Researcher: The target is a ThiS family protein from Hydrocarboniphaga.

Target sequence: MESMNTITIRFWGITARLAGAEQRVLQLSAGARVADAVEHLRLDATLSGELPRCAYAVGDDMVGLDHPLADGDELSVLPPVSGG

Starting antibody Fv: VH: EVQLQESGPSLVKPSQTLSLTCSVTGDSIKNMFLSWIRKFPGNKLEYMGYIFNDRFIYYHPSLKSRISITRDTSKNQHYLQLSSVTTEDTATYYCANGPDEYWGEGTLVTVSA VL: DIVLTQSPATLSVTPGDSVSLSCRASQSVDILLHWYQQKSHESPRLLIKYASDLESGIPSRFSGSGSGTDFTLSINSVETEDFGMYFCQQQYSFPLTFGGGTKLEIK

This is the structural model for those sequences.
Amino acid sequence: MESMNTITIRFWGITARLAGAEQRVLQLSAGARVADAVEHLRLDATLSGELPRCAYAVGDDMVGLDHPLADGDELSVLPPVSGG
Amino acid sequence: EVQLQESGPSLVKPSQTLSLTCSVTGDSIKNMFLSWIRKFPGNKLEYMGYIFNDRFIYYHPSLKSRISITRDTSKNQHYLQLSSVTTEDTATYYCANGPDEYWGEGTLVTVSA
Amino acid sequence: DIVLTQSPATLSVTPGDSVSLSCRASQSVDILLHWYQQKSHESPRLLIKYASDLESGIPSRFSGSGSGTDFTLSINSVETEDFGMYFCQQQYSFPLTFGGGTKLEIK
């Protein structure tokens, strides 16, 4: 039995323009991580090329792709931090 | 031609707060990631943390209780504060900005009684 | 914490040799692995980002490969300005971590 978490995605800078929105809502399985949310977003062809280079935050905290997501989390998609 | 320059004390006593300034010229820091990295004796690097737009924060967990990274966009500067220093905090401190990566020259800070 | 193990610790070569530097992660970091060079008395310089993307202004003799846990920085025909320290750094998992470095030195 699989429960679903609701995750709000916020887009910043160039990612907002590519997404055509400042936010989206995703439904993800319990136990999902930031990488799983990113994989859902890659289905959008306008975002898919940029997503591998983006930085991510949950709430105000910058996180890596292995960070777990909980129901009601806000995941921000940011321009790259390092590697230029 | 973005340029970064660290400034602050080169010698700090144990238990004091280390305060460093990164002065940035050539572009506004408003939309930059603002980072601090240090290099210990023996060539070990540590990514201390960064901020983006005053909201998004990363601090290395071992430093979280005593680190603060802040900025002043009107002065185009960002700052490191590291409280309760010990001799183990002796290192060369670098400021860096992103996503277009620029680094300061680094400043050696020695923590010694 | 993800540990990055760089090998060898020191690599002694003659200018003109081609070399490979290894970085092994304790768990997968996907392609979120970057390579830095640091010469004596200089700041670190980004060489390769995201495992294989050459940073602007870096000579084409540098290249990166790998994904997951095993990464390689290659230098084709080492030049005298290439001697110094090389570090890998991962961006997949917090805390962000660096490898211990490989010293590239003249034989």

All structures and binding effects here are computed predictions, not measurements.

Researcher: Numbering each chain sequentially and leaving target residues unprefixed, what does L:S93N do in CDR-L3?

Modeller: Predicted binding is essentially unchanged. Serine hydrogen-bonds to D66, whereas asparagine only grazes G64, L65 and D66, so that bond seems dispensable. The template keeps serine.

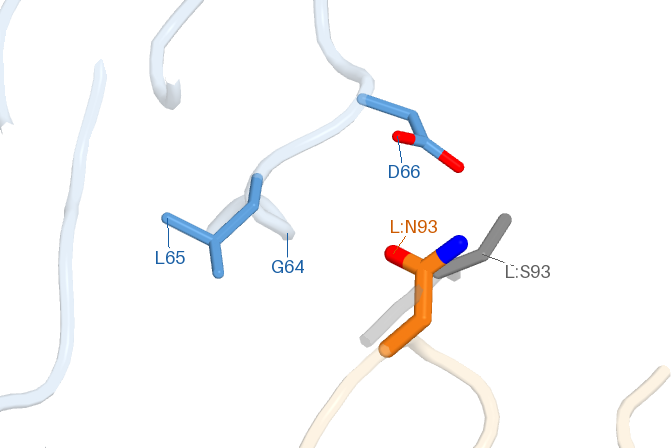
L:S93N near G64, L65 and D66, with the old side chain gray, the new one orange and target residues blue. Here and below, any dashes link polar atoms that lie close in one sampled model; the description keeps to bonds found in a majority of the models.

Researcher: What about H:F33M/L:D53E, in CDR-H1 and CDR-L2?

Modeller: The pair is predicted to bind better and becomes the template. The contacts don't explain why: methionine keeps V81 but loses phenylalanine's packing on L78 and P80, and glutamate lacks aspartate's salt bridge to R53. The antibody also shifts, losing H:I57's backbone bonds to D60 and M62.

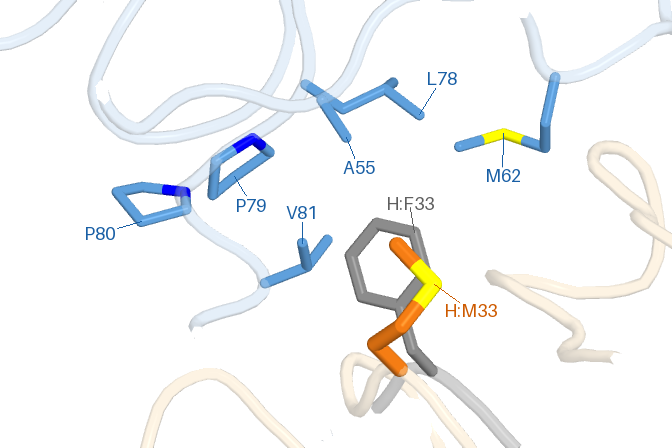
H:F33M beside L78, P80 and V81.

Researcher: And H:Y58H in CDR-H2?

Modeller: Predicted binding stays about level, so tyrosine remains. Either ring rests against M62, and a shift that adds light-chain hydrogen bonds to R53 and S82 brings no net benefit.

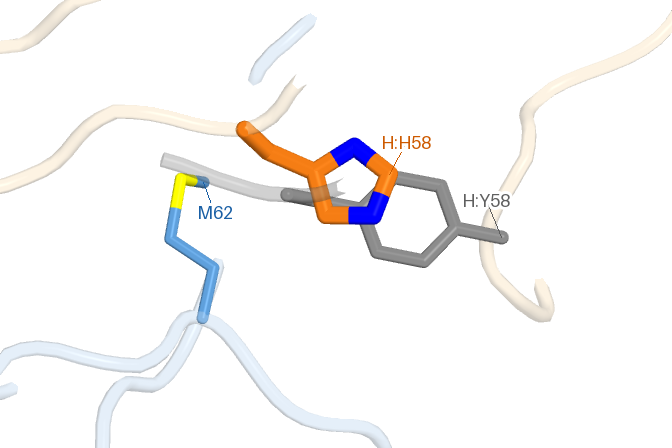
H:Y58H next to M62.

Researcher: How does L:Y50N fare in CDR-L2?

Modeller: It makes little difference to predicted binding and is not kept. Asparagine still lies against R53 but lacks tyrosine's hydrogen bond to that backbone, suggesting the ring is optional.

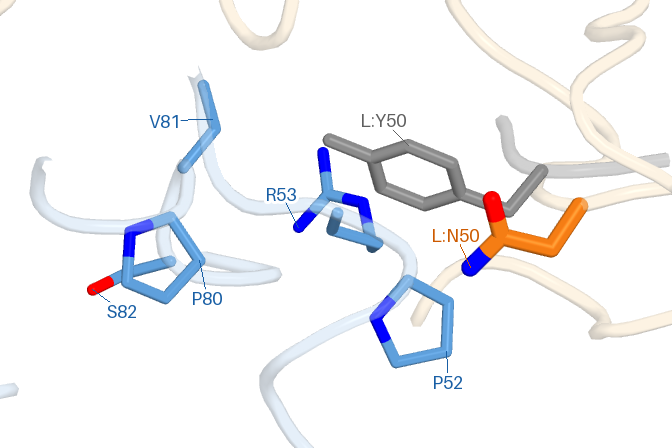
L:Y50N near P52 and R53.

Researcher: Back in CDR-H1, what does H:M33Y do?

Modeller: Predicted binding is improved, and this becomes the template. Methionine touches only V81, while tyrosine covers P79, P80 and V81 and hydrogen-bonds to the P79 backbone. A ring with a polar tip plausibly suits this stretch of nonpolar side chains and accessible carbonyls. The antibody also shifts, restoring H:I57's backbone bonds to D60 and M62.

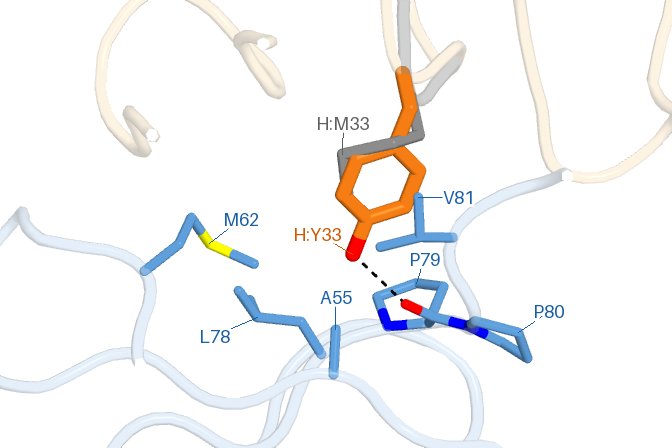
H:M33Y beside P79, P80 and V81.

Researcher: What happens with L:Y50R?

Modeller: It is predicted to bind far worse, so tyrosine stays. Arginine gains a hydrogen bond to the G83 backbone but puts positive charge beside R53, and H:I57 loses its bond to M62. Since neutral asparagine is tolerated, repulsion is the likely cause.

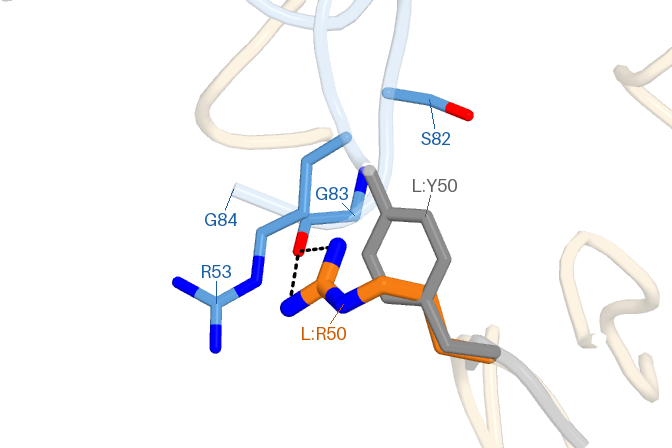
L:Y50R near R53 and G83, with the old binder laid onto the new pose.

Researcher: And H:N53G in CDR-H2?

Modeller: This step improves predicted binding and joins the template. Neither residue makes a steady target contact, but nearby H:R55 gains a hydrogen bond to the G59 backbone. Glycine allows unusual backbone angles, which may help the loop settle.

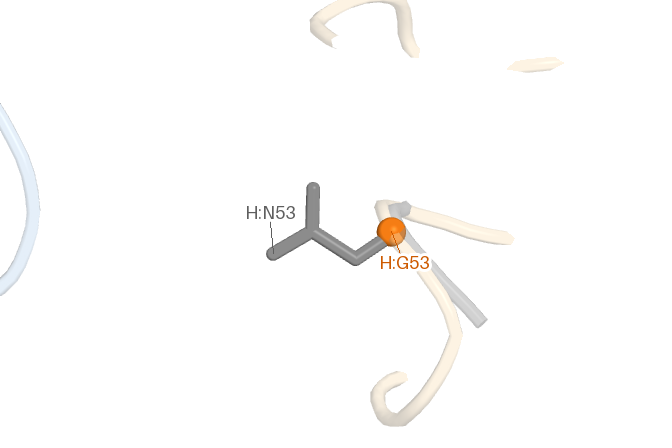
H:N53G, with no target residue close enough to be drawn.

Researcher: What of H:Y33H with L:Y92F, in CDR-L3?

Modeller: Predicted binding is sharply reduced, and both are dropped. Histidine hydrogen-bonds to the P79 and P80 backbones but no longer packs against P80. Phenylalanine retains tyrosine's backbone bond to L65 and its packing on L65 and D66. These modest changes explain little of the loss, and neither mutation can be singled out.

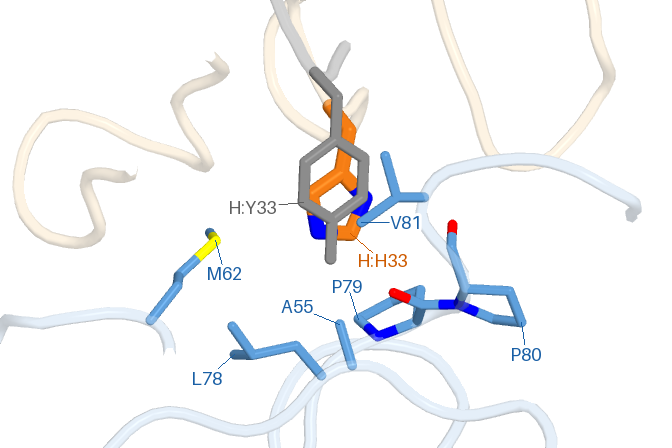
H:Y33H beside P79, P80 and V81.

Researcher: How about H:M32G/H:I57K, in CDR-H1 and CDR-H2?

Modeller: Together they are predicted to bind better, and both enter the template. Position H:32 has no steady target contact either way, and lysine keeps isoleucine's backbone bonds to D60 and M62. H:Y33 now reaches A55, while H:Y58 leaves M62. Loop flexibility or positive charge near acidic D60 might help, but the contributions cannot be separated.

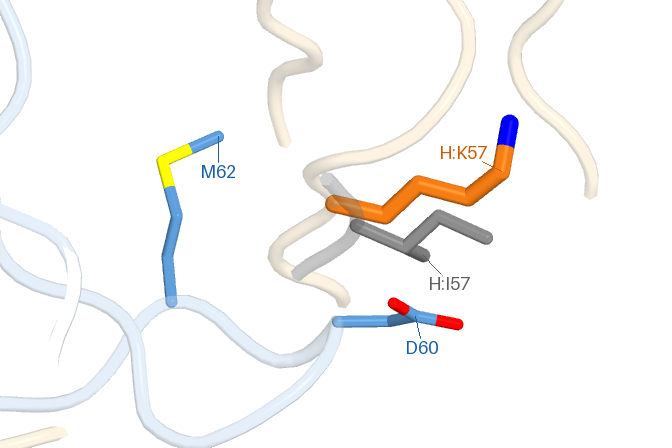
H:I57K alongside D60 and M62.

Researcher: What does H:Y33M/L:Y92F give?

Modeller: Much weaker predicted binding, so the template stands. Methionine touches M62, L78, P79 and V81 but loses A55 and the hydrogen bond to P79, in keeping with the earlier advantage of tyrosine. L:F92 again preserves its contacts, yet it appears in both of these unfavorable pairs, so a cost from its missing hydroxyl remains possible.

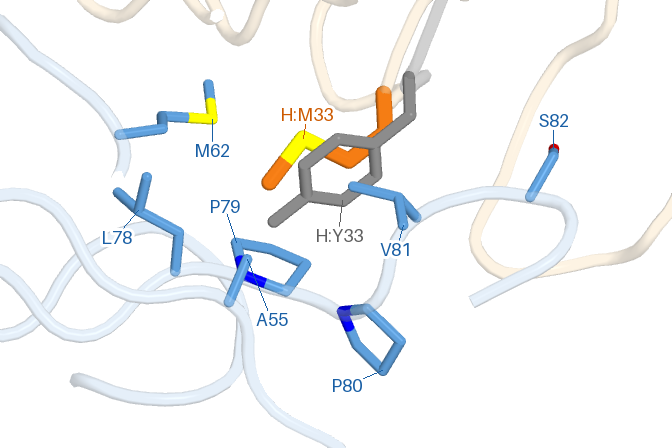
H:Y33M among M62, L78, P79 and V81.

Researcher: And L:Y50Q/L:F94V, in CDR-L2 and CDR-L3?

Modeller: Predicted binding barely moves, and neither is adopted. Glutamine rests on P52 instead of R53. Valine keeps only V63 from the M62, V63 and G64 patch that phenylalanine covers, so less coverage seems tolerable in this pairing.

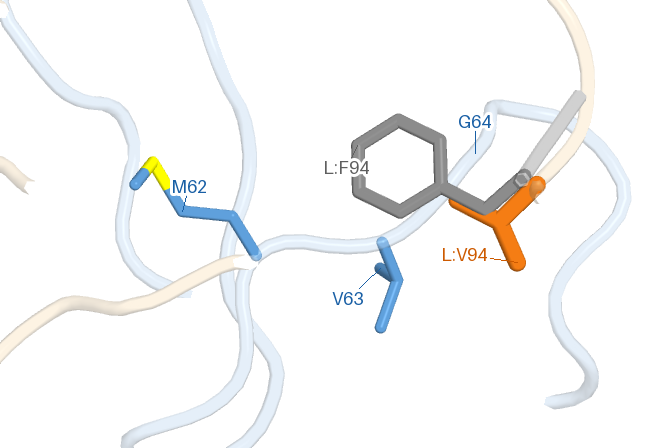
L:F94V near M62, V63 and G64.

Researcher: What about L:Y92H/L:F94S?

Modeller: That design is predicted to bind much worse and is set aside. Histidine merely brushes G64, giving up the backbone bond to L65 and the packing on L65 and D66. Serine makes no steady contact, and L:L32 and L:S93 also lose their partners. CDR-L3 apparently lets go of this target loop, and new hydrogen bonds to S82 elsewhere do not compensate.

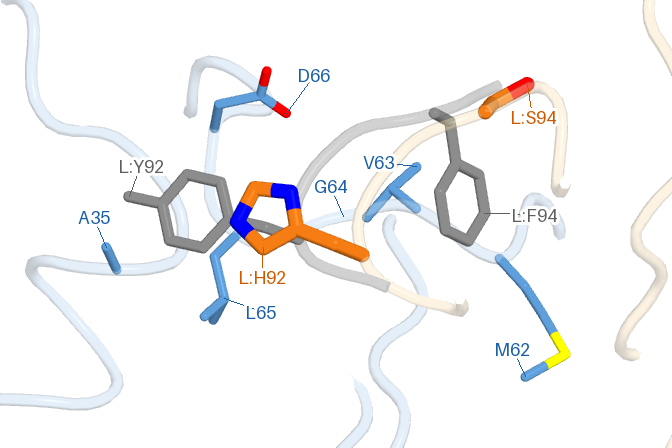
L:Y92H/L:F94S facing the target stretch from M62 to D66.

Researcher: How does H:P99H/L:K49H do, in CDR-H3 and the light framework?

Modeller: Predicted binding is about the same, leaving the template as it is. H:H99 keeps proline's contact with V81 but not S82, and neither residue at L:49 steadily touches the target.

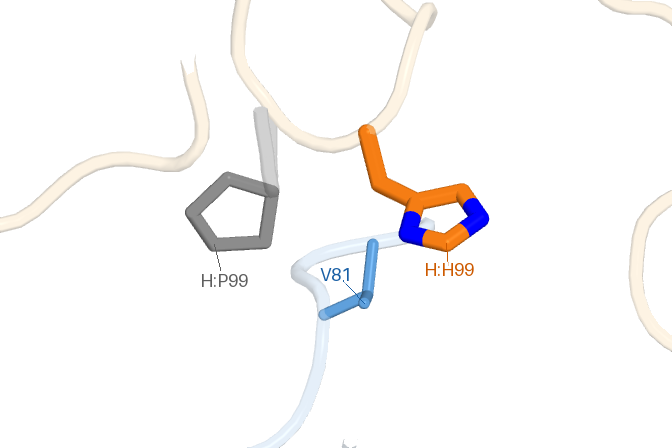
H:P99H beside V81, with the old binder laid onto the new pose.

Researcher: What does H:Y33W do?

Modeller: It reduces predicted binding, so tyrosine is retained. Tryptophan keeps A55 and V81 and adds M62, L78 and P80, but leaves P79 and hydrogen-bonds to the P80 backbone instead. Placement of the ring and its donor may matter more than extra surface.

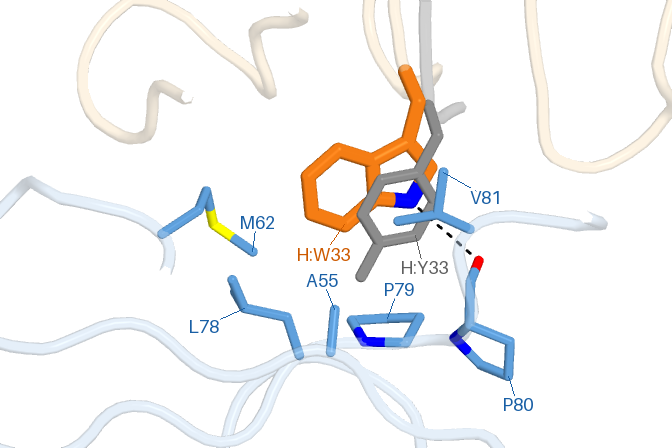
H:Y33W among A55, M62 and L78 to V81.

Researcher: And H:P99Q?

Modeller: There is no real change in predicted binding, and proline stays. Like histidine, glutamine touches V81 without S82, suggesting a permissive position.

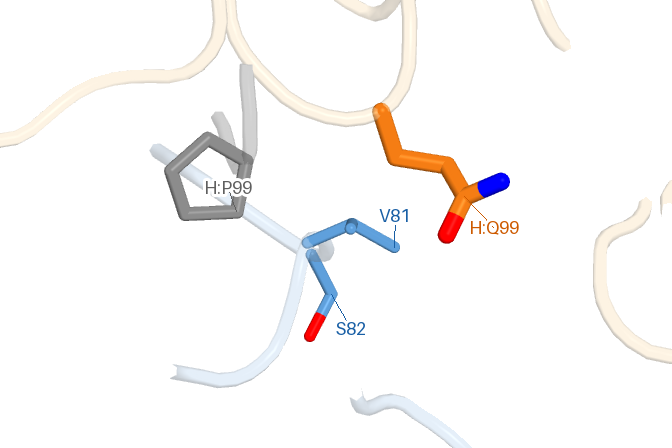
H:P99Q near V81 and S82.

Researcher: What about H:K57R/L:F94L?

Modeller: The pair is predicted to bind worse and is not carried forward. Arginine preserves the backbone bonds to D60 and M62, while leucine touches only V63. Valine loses the same contacts without a net penalty in its own pairing, so the contacts do not identify the cause.

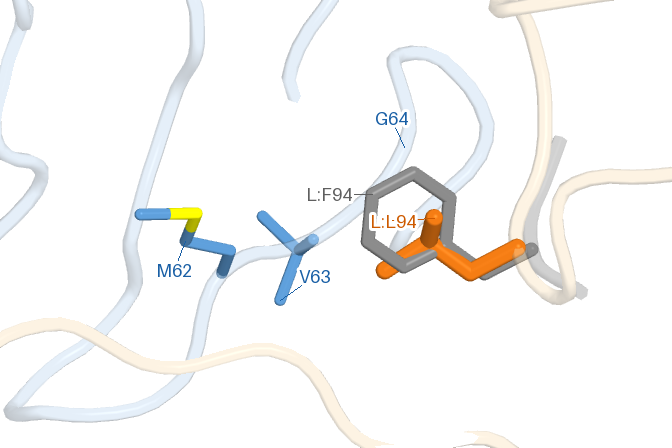
L:F94L near M62, V63 and G64.

Researcher: Which design comes out best overall?

Modeller: The template carrying H:M32G/H:F33Y/H:N53G/H:I57K/L:D53E. It is predicted to bind far better than the starting antibody, with a confidently modelled interface.

Its sequence: VH: EVQLQESGPSLVKPSQTLSLTCSVTGDSIKNGYLSWIRKFPGNKLEYMGYIFGDRFKYYHPSLKSRISITRDTSKNQHYLQLSSVTTEDTATYYCANGPDEYWGEGTLVTVSA VL: DIVLTQSPATLSVTPGDSVSLSCRASQSVDILLHWYQQKSHESPRLLIKYASELESGIPSRFSGSGSGTDFTLSINSVETEDFGMYFCQQQYSFPLTFGGGTKLEIK

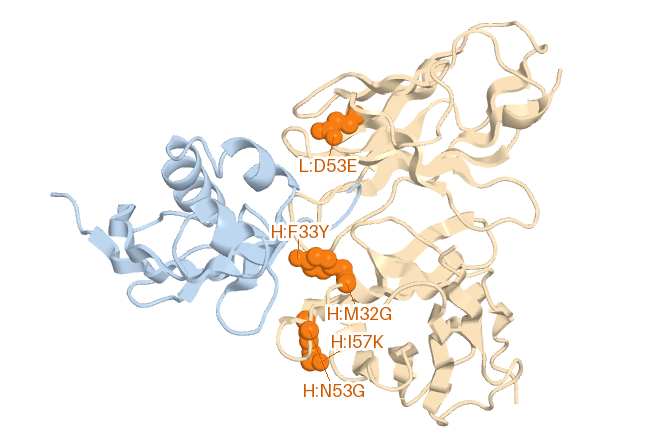
The final complex, with the target pale blue, the binder pale orange and side chains that differ from the start as orange spheres.

Researcher: What does this target want from a binder?

Modeller: The predictions favor tyrosine at H:33, packing on A55, P79 and V81 and hydrogen-bonding to the P79 backbone. In CDR-H2, H:K57 pairs its backbone with D60 and M62, and glycine is favored at H:53. Aromatic H:F56 covers W12, A57, M62 and L78, and positive H:R55 forms salt bridges with D60 and E74, though neither position is varied. Glycine at H:32 and lysine at H:57 are supported only as a pair.

On the light chain, the predictions favor keeping L:Y92 against L65 and D66, with a nonpolar residue at L:94 on V63. Near R53 they favor a neutral side chain at L:50, and acidic L:E53 forms a salt bridge there in the final model. H:58, H:99 and L:93 tolerate the substitutions tried. The changes to avoid are positive charge at L:50, tryptophan at H:33, replacing both H:Y33 and L:Y92, and making L:92 and L:94 polar together.